# Reading a minibinder's interface with YdeP

The starting design is a 66-residue minibinder that lays two helices, joined by a loop, against a mostly helical surface of YdeP from Bacteroidota.

Starting design: SSEQMMRAFQIMMELFQGMLQMIIDEAKKPGGMSPKLAMKPAQKLVKAFQEMMKRFMKVAEKWMKQ

Target: MEVEHKKRLITYNDKSFSCTTSIAMEFIGGKWKSVILIYLTSGKKRYNELYKLISTITERTLSLQLKQLEKDGLITRRVYTKKPPLKVEYALTPFGETLSPVLHAIAEWGQVVAKEKGEIIE

Folding the sequences together gives this model.
């Protein structure tokens, strides 16, 4: 589940998922939002870090999800360079931080499902 | 804003309801996850939800005092 995790699919309930966290996303109403939020529980991340961590997302989808999460008040966007190329970081807001216990429980449940029911397909 | 706070609360409730429903659905499926294996994730979900609500209340309280 380490390096190969990004190149594999896990099937569950007639759907394919990029990782065990993705399986849990079925319940948050938009699988990408929960995955983004879960990765941000470990600290702020740059756009390219999120893109690499979420191996099956497109750049268009990632950008859209980040805008929606910011609009919803769950993440902040910080530009920390004054001149191009601009470097942007994302982090949880205080409200976003409140989701951490449930987000971790969701990720853990995804691991249980993958162990019991999932199959890894390359 | 109060809209963001309400939206965050709505998202929290949707997370809890969805996860709980999924655990229930797995326990009911023929050939589904055994009740013993489902119990631990369910207990963790309830505990996580309680902690989430506690933290949300603290953040909302600070926001309301602005």
């Amino acid at each position: 589940m380490e390096v190969e995790h990004k190149k594999r699919l896990i099937t569950y309930n007639d759907k394919s998922f990029s990782c065990t966290t993705s399986i849990a996303m079925e319940f948050i109403g938009g699988k990408w939002k929960s995955v983004i939020l879960i990765y941000l529980t470990s600290g702020k991340k740059r756009y390219n870090e999120l893109y690499k961590l979420i191996s099956t997302i497109t750049e268009r989808t990632l950008s859209l999800q980040l805008k929606q999460l910011e609009k919803d008040g769950l993440i902040t966007r910080r530009v920390y360079t004054k001149k191009p190329p601009l470097k942007v970081e994302y982090a949880l807001t205080p409200f976003g931080e409140t989701l951490s216990p449930v987000l971790h429980a969701i990720a853990e449940w995804g691991q249980v499902v993958a162990k019991e029911k999932g199959e890894i397909i390359e | 804003s109060s809209e963001q706070m309400m939206r965050a609360f709505q998202i929290m409730m949707e997370l809890f309801q969805g996860m709980l429903q999924m655990i229930i659905d797995e326990a009911k499926k023929p050939g589904g996850m055994s009740p013993k294996l489902a119990m631990k994730p369910a207990q963790k979900l309830v505990k996580a939800f309680q902690e989430m609500m506690k933290r949300f209340m603290k953040v909302a309280e600070k926001w309301m005092k602005q």

The binder's first helix runs from target D72 and F95, past L99, to I106 and W109. The second returns along target E108, V102, P101 and T98 to F95. All structures and binding effects here are computed, so treat them as plausible estimates rather than measurements. Each round edits the working design, the best variant so far.

## 1. What does L15→I do in the first helix?

The calculation is essentially indifferent. Binder L15 rests against target I28, while its isomer isoleucine meets L99 instead. One hydrophobic contact apparently substitutes for another, and the starting design stays.

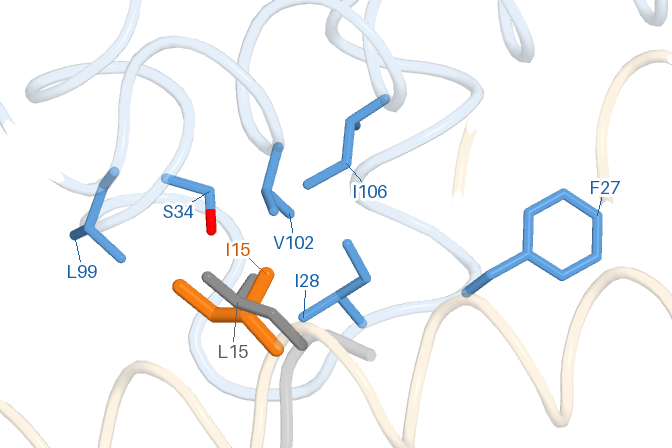
Binder L15→I near target I28 and L99, with the old side chain gray, the new one orange and target residues blue. In every panel, a dashed line is a polar contact in that particular model; a bond that most other predictions lack is treated as absent in the text.

## 2. How does M12→F fare?

It is expected to hurt. Binder M12, in the first helix, lies against target L99, but the phenylalanine variant cannot be placed reliably. A rigid ring may not fit where flexible methionine does. M12 stays.

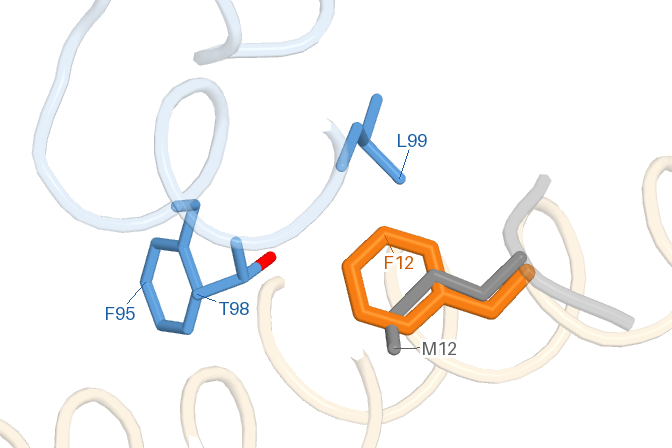
Binder M12→F laid onto the earlier pose, beside target F95, T98 and L99.

## 3. What follows from M5→P?

The edit is computed to be favorable and joins the working design. Both residues contact target F95, and binder M22 gains a contact with target A24. Proline is often tolerated near a helix's beginning, where its compact ring may suit the aromatic surface of F95.

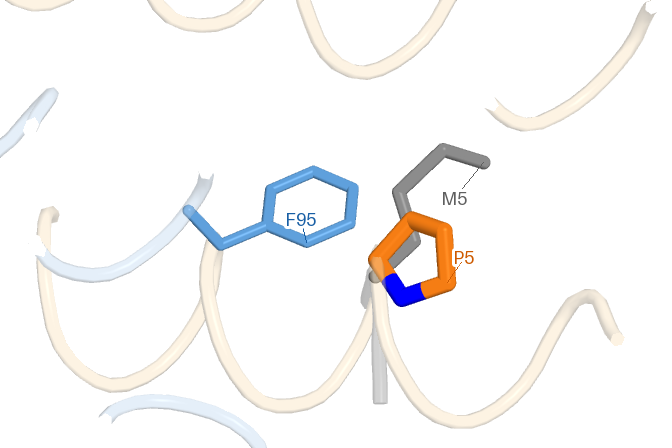
Binder M5→P beside target F95.

## 4. What about M19→A, midway along the first helix?

This variant is expected to be a stronger binder and is carried forward. Methionine reaches target A105, I106 and W109, whereas alanine keeps only I106. Binder M33, in the loop, gains target E116. A smaller side chain may let the surrounding interface settle more comfortably.

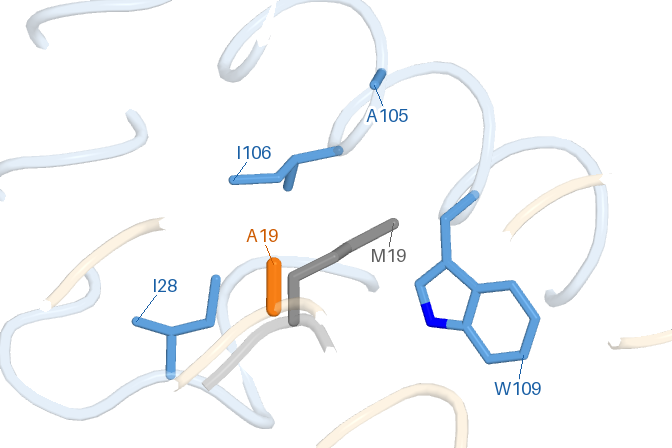
Binder M19→A near target A105, I106 and W109.

## 5. How does the second helix take A48→T?

The calculation strongly disfavors it, so A48 remains. Alanine's methyl group nestles against target P101 and V102; with threonine, no dependable pose emerges. The site probably lacks room for a branched side chain.

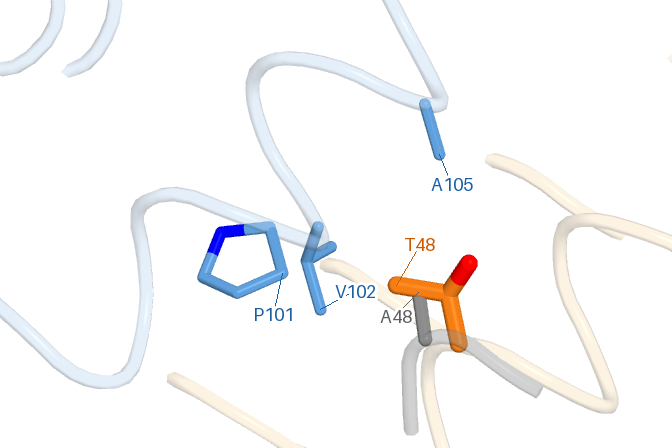
Binder A48→T facing target P101, V102 and A105.

## 6. What happens with L45→W, one turn earlier?

It is expected to hurt considerably and is dropped. Leucine only grazes target V102 and A105, while tryptophan presses on both and on I106. Elsewhere, binder Q4 loses target G73, binder L15 loses target L99, and binder R7 trades its salt bridge with target D72 for a hydrogen bond to the K71 backbone. The bulky ring may gain local contact by displacing the other helix.

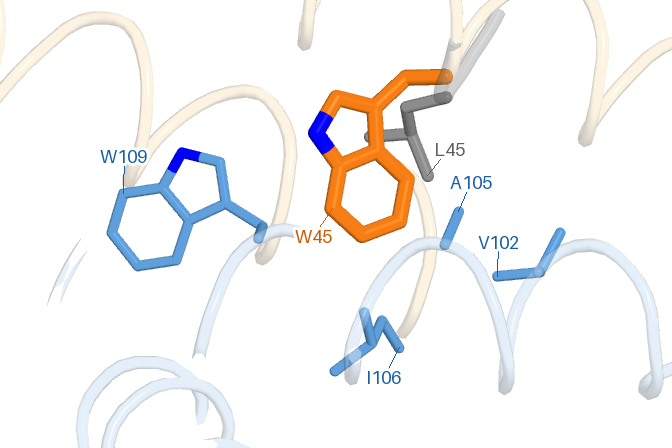
Binder L45→W near target V102, A105 and I106.

## 7. Does I23→M make a difference?

It is computed to be about neutral, and I23 stays. Either side chain on the first helix leans against target W109, whose broad ring seems to accept both hydrophobic shapes.

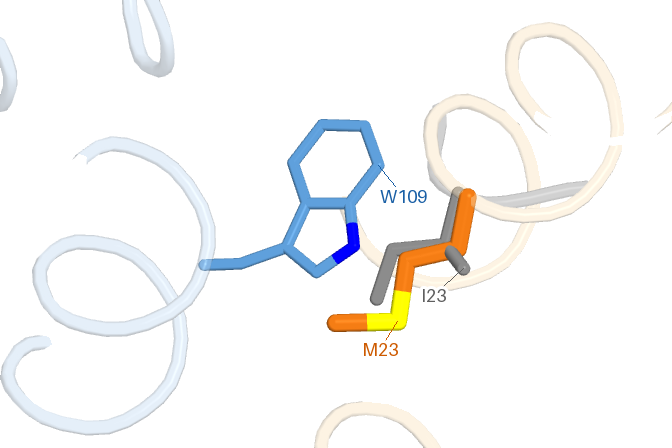
Binder I23→M beside target W109.

## 8. What comes of Q4→M + R7→N + A48→I?

The result is expected to be a much weaker binder and is set aside. Beforehand, binder Q4 touches target F95 and hydrogen-bonds to the G73 backbone, R7 pairs with target D72, and A48 meets target P101 and V102. Afterward, the binder's placement is uncertain. Crowding at position 48 would agree with round 5, but the edits cannot be judged separately.

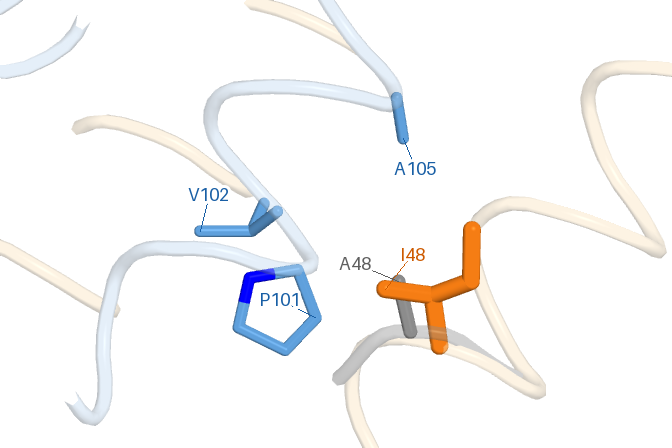
Binder A48→I facing target P101, V102 and A105.

## 9. How does A60→I fare late in the second helix?

It is expected neither to help nor to hurt appreciably. Alanine just brushes target F95, and isoleucine makes fuller contact. The contacts do not explain why this brings no benefit. The working design keeps A60.

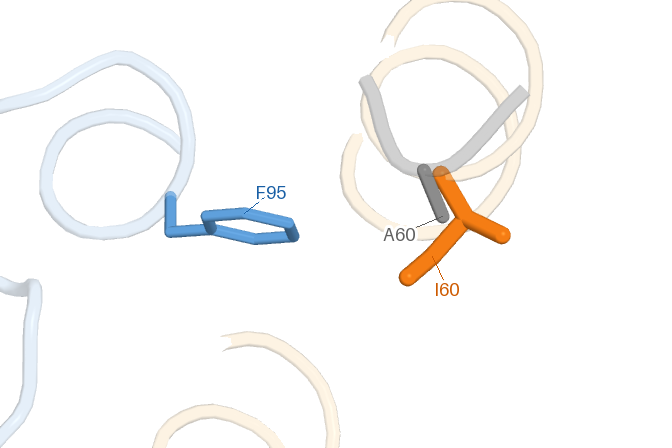
Binder A60→I beside target F95.

## 10. What does L15→M change?

Predicted binding is about the same, so the edit is not kept. Binder L15 now contacts target I28 and L99; methionine retains L99 and exchanges I28 for target S34 and L37. This patch appears to accommodate several nonpolar shapes.

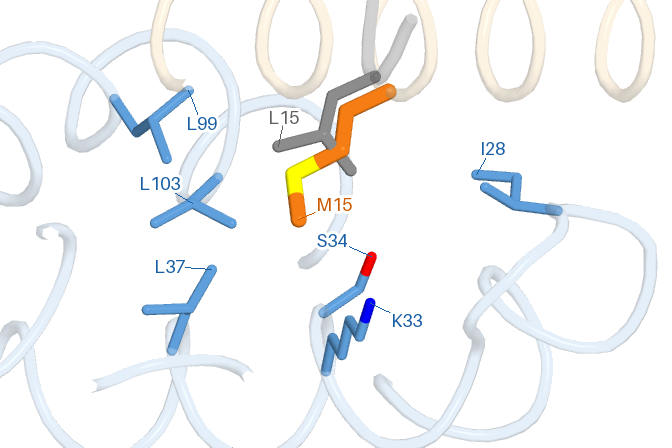
Binder L15→M among target I28, S34, L37 and L99.

## 11. What is the effect of R7→D + L15→K + L37→Q?

The combination is computed to be unfavorable and is discarded. The pose changes, and none of the new residues holds a consistent contact. Gone are binder R7's salt bridge to target D72, binder L15's contacts with target I28 and L99, and binder L37's contact with target E116. Aspartate may repel D72, and lysine brings charge to a hydrophobic patch, though no single edit can be blamed.

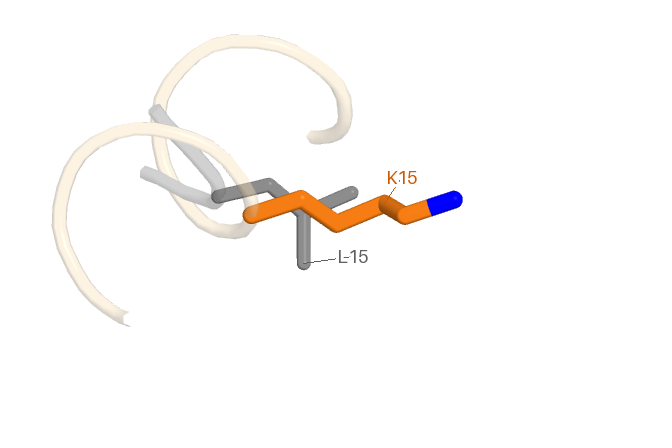
Binder L15→K, with the old binder laid onto the new pose.

## 12. What does L15→I do in the current working design?

The calculation favors it, and it is adopted. Leucine's contacts with target I28 and L99 give way to glancing ones with target S34, L37, L99 and I106. Binder A8 gains a backbone-to-backbone hydrogen bond with target D72, and binder M12 gains target L74 and T98, although binder M33 loses target W109.

The benefit may come from how the first helix settles. The same edit is neutral in round 1, without P5 and A19, so its value appears to depend on the surrounding sequence.

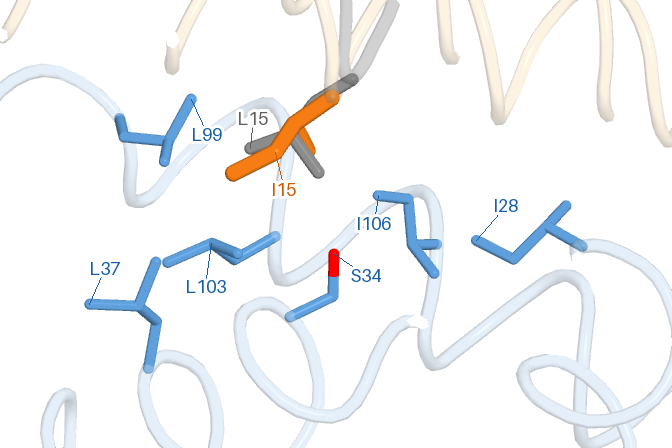
Binder L15→I among target I28, S34, L37, L99 and I106.

## 13. How does R55→Y play out in the second helix?

It is computed to be highly unfavorable, and R55 stays. Both side chains lie against target T98 and P101. Binder M12 loses its new contacts with target L74 and T98, while binder R7 gains a hydrogen bond to the target K71 backbone. The stiffer ring may disturb neighboring packing, but these shifts hardly explain so large an effect.

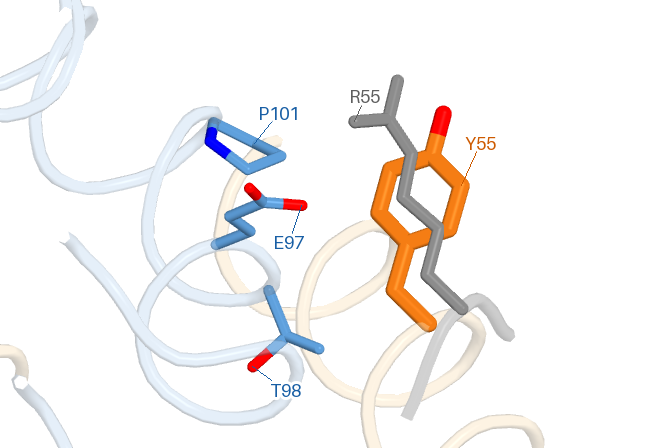
Binder R55→Y near target E97, T98 and P101.

## 14. Does M22→A alter the picture?

The calculation shows no clear preference, leaving M22 in place. From the first helix, methionine spans target A24, F27, I28 and W109, while alanine retains I28 and W109. The extra reach seems to contribute little.

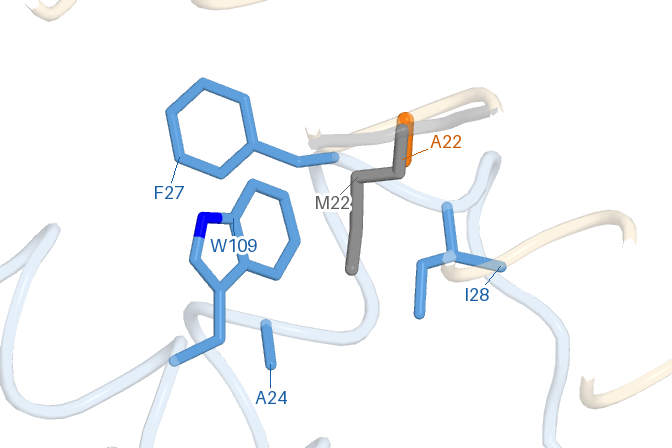
Binder M22→A near target A24, F27, I28 and W109.

## 15. What results from I11→T + P41→M + A60→M?

Together they are expected to help, and all are kept. Binder T11 preserves isoleucine's contacts with target D72 and L74 and adds a hydrogen bond to D72. In the second helix, binder P41 touches only target W109, whereas M41 also reaches E108 and V112. Binder M60 lies against target F95, which alanine only skims.

Elsewhere, binder M22, M33 and L37 gain target K31, W109 and V112, respectively. Binder R7 loses its salt bridge, A8 loses target F95, and M33 loses target V113. A hydroxyl beside an acid, removal of a helical proline and wider packing could each contribute, but none is tested alone.

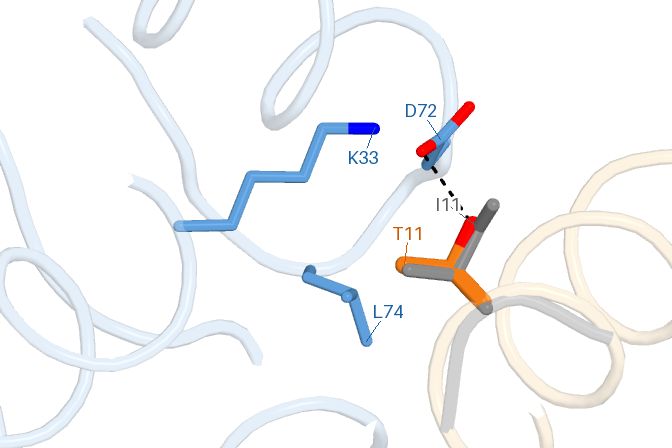
Binder I11→T near target K33, D72 and L74.

## 16. Where does M12→G lead?

Binding is expected to be roughly unchanged, and M12 is retained. Methionine contacts target L74, T98 and L99, while glycine scarcely reaches L99. Binder A8 gains target F95 and binder F56 gains target T98, though binder T11 loses its packing against target D72. Neighbors may compensate for the missing side chain more easily than they accommodate the ring of round 2.

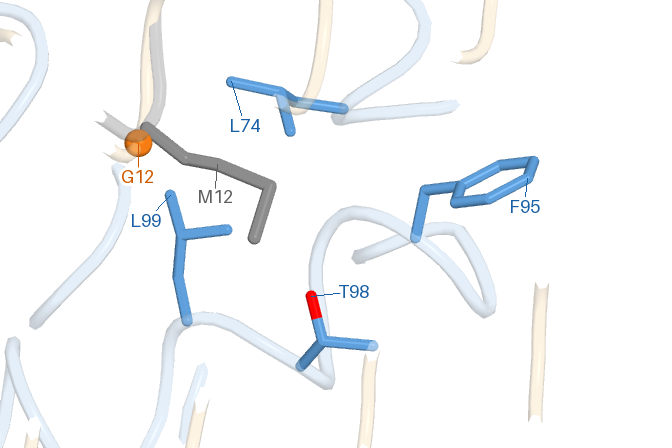
Binder M12→G near target L74, F95, T98 and L99.

## The resulting design and what YdeP asks of a binder

The best design is that of round 15, carrying M5→P + I11→T + L15→I + M19→A + P41→M + A60→M. It is expected to be a much stronger binder than the start, and its interface is modelled with confidence.

Final design: SSEQPMRAFQTMMEIFQGALQMIIDEAKKPGGMSPKLAMKMAQKLVKAFQEMMKRFMKVMEKWMKQ

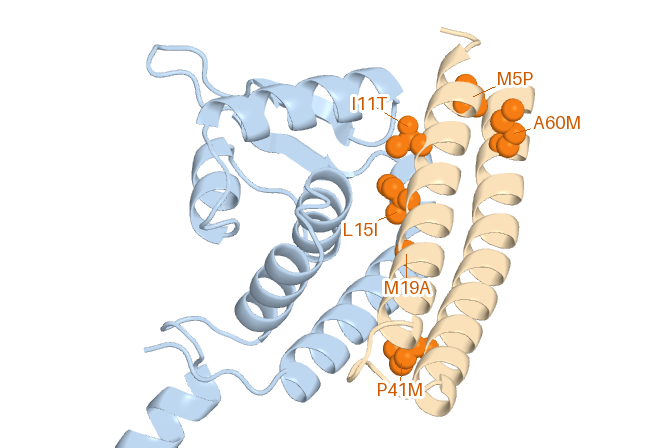
The final complex, with the target pale blue, the binder pale orange and side chains that differ from the start as orange spheres.

The predictions favor a largely hydrophobic face running between target F95 and W109. Binder P5, F56, V59, M60 and W63 gather around F95, while binder I23, M33 and M41 cover W109. Between them, binder M52 meets target T98, L99 and V102.

In the middle, modest size is favored: alanine at binder position 19 against target I106, alanine at 48 against target P101 and V102, and an aliphatic residue at 15, with isoleucine preferred once P5 and A19 are present. At the polar edge, the favored design hydrogen-bonds to target K71 and D72 through binder R7, T11 and the backbone of A8.

The predictions argue against branching at binder position 48 and against the aromatic replacements tried at 12, 45 and 55, where methionine, leucine and arginine fare better. An acid at 7 and a charge at 15 are also suspect, though tested only in combination. Trimming positions 12 or 22 costs little, so overall fit appears to matter more than added contact.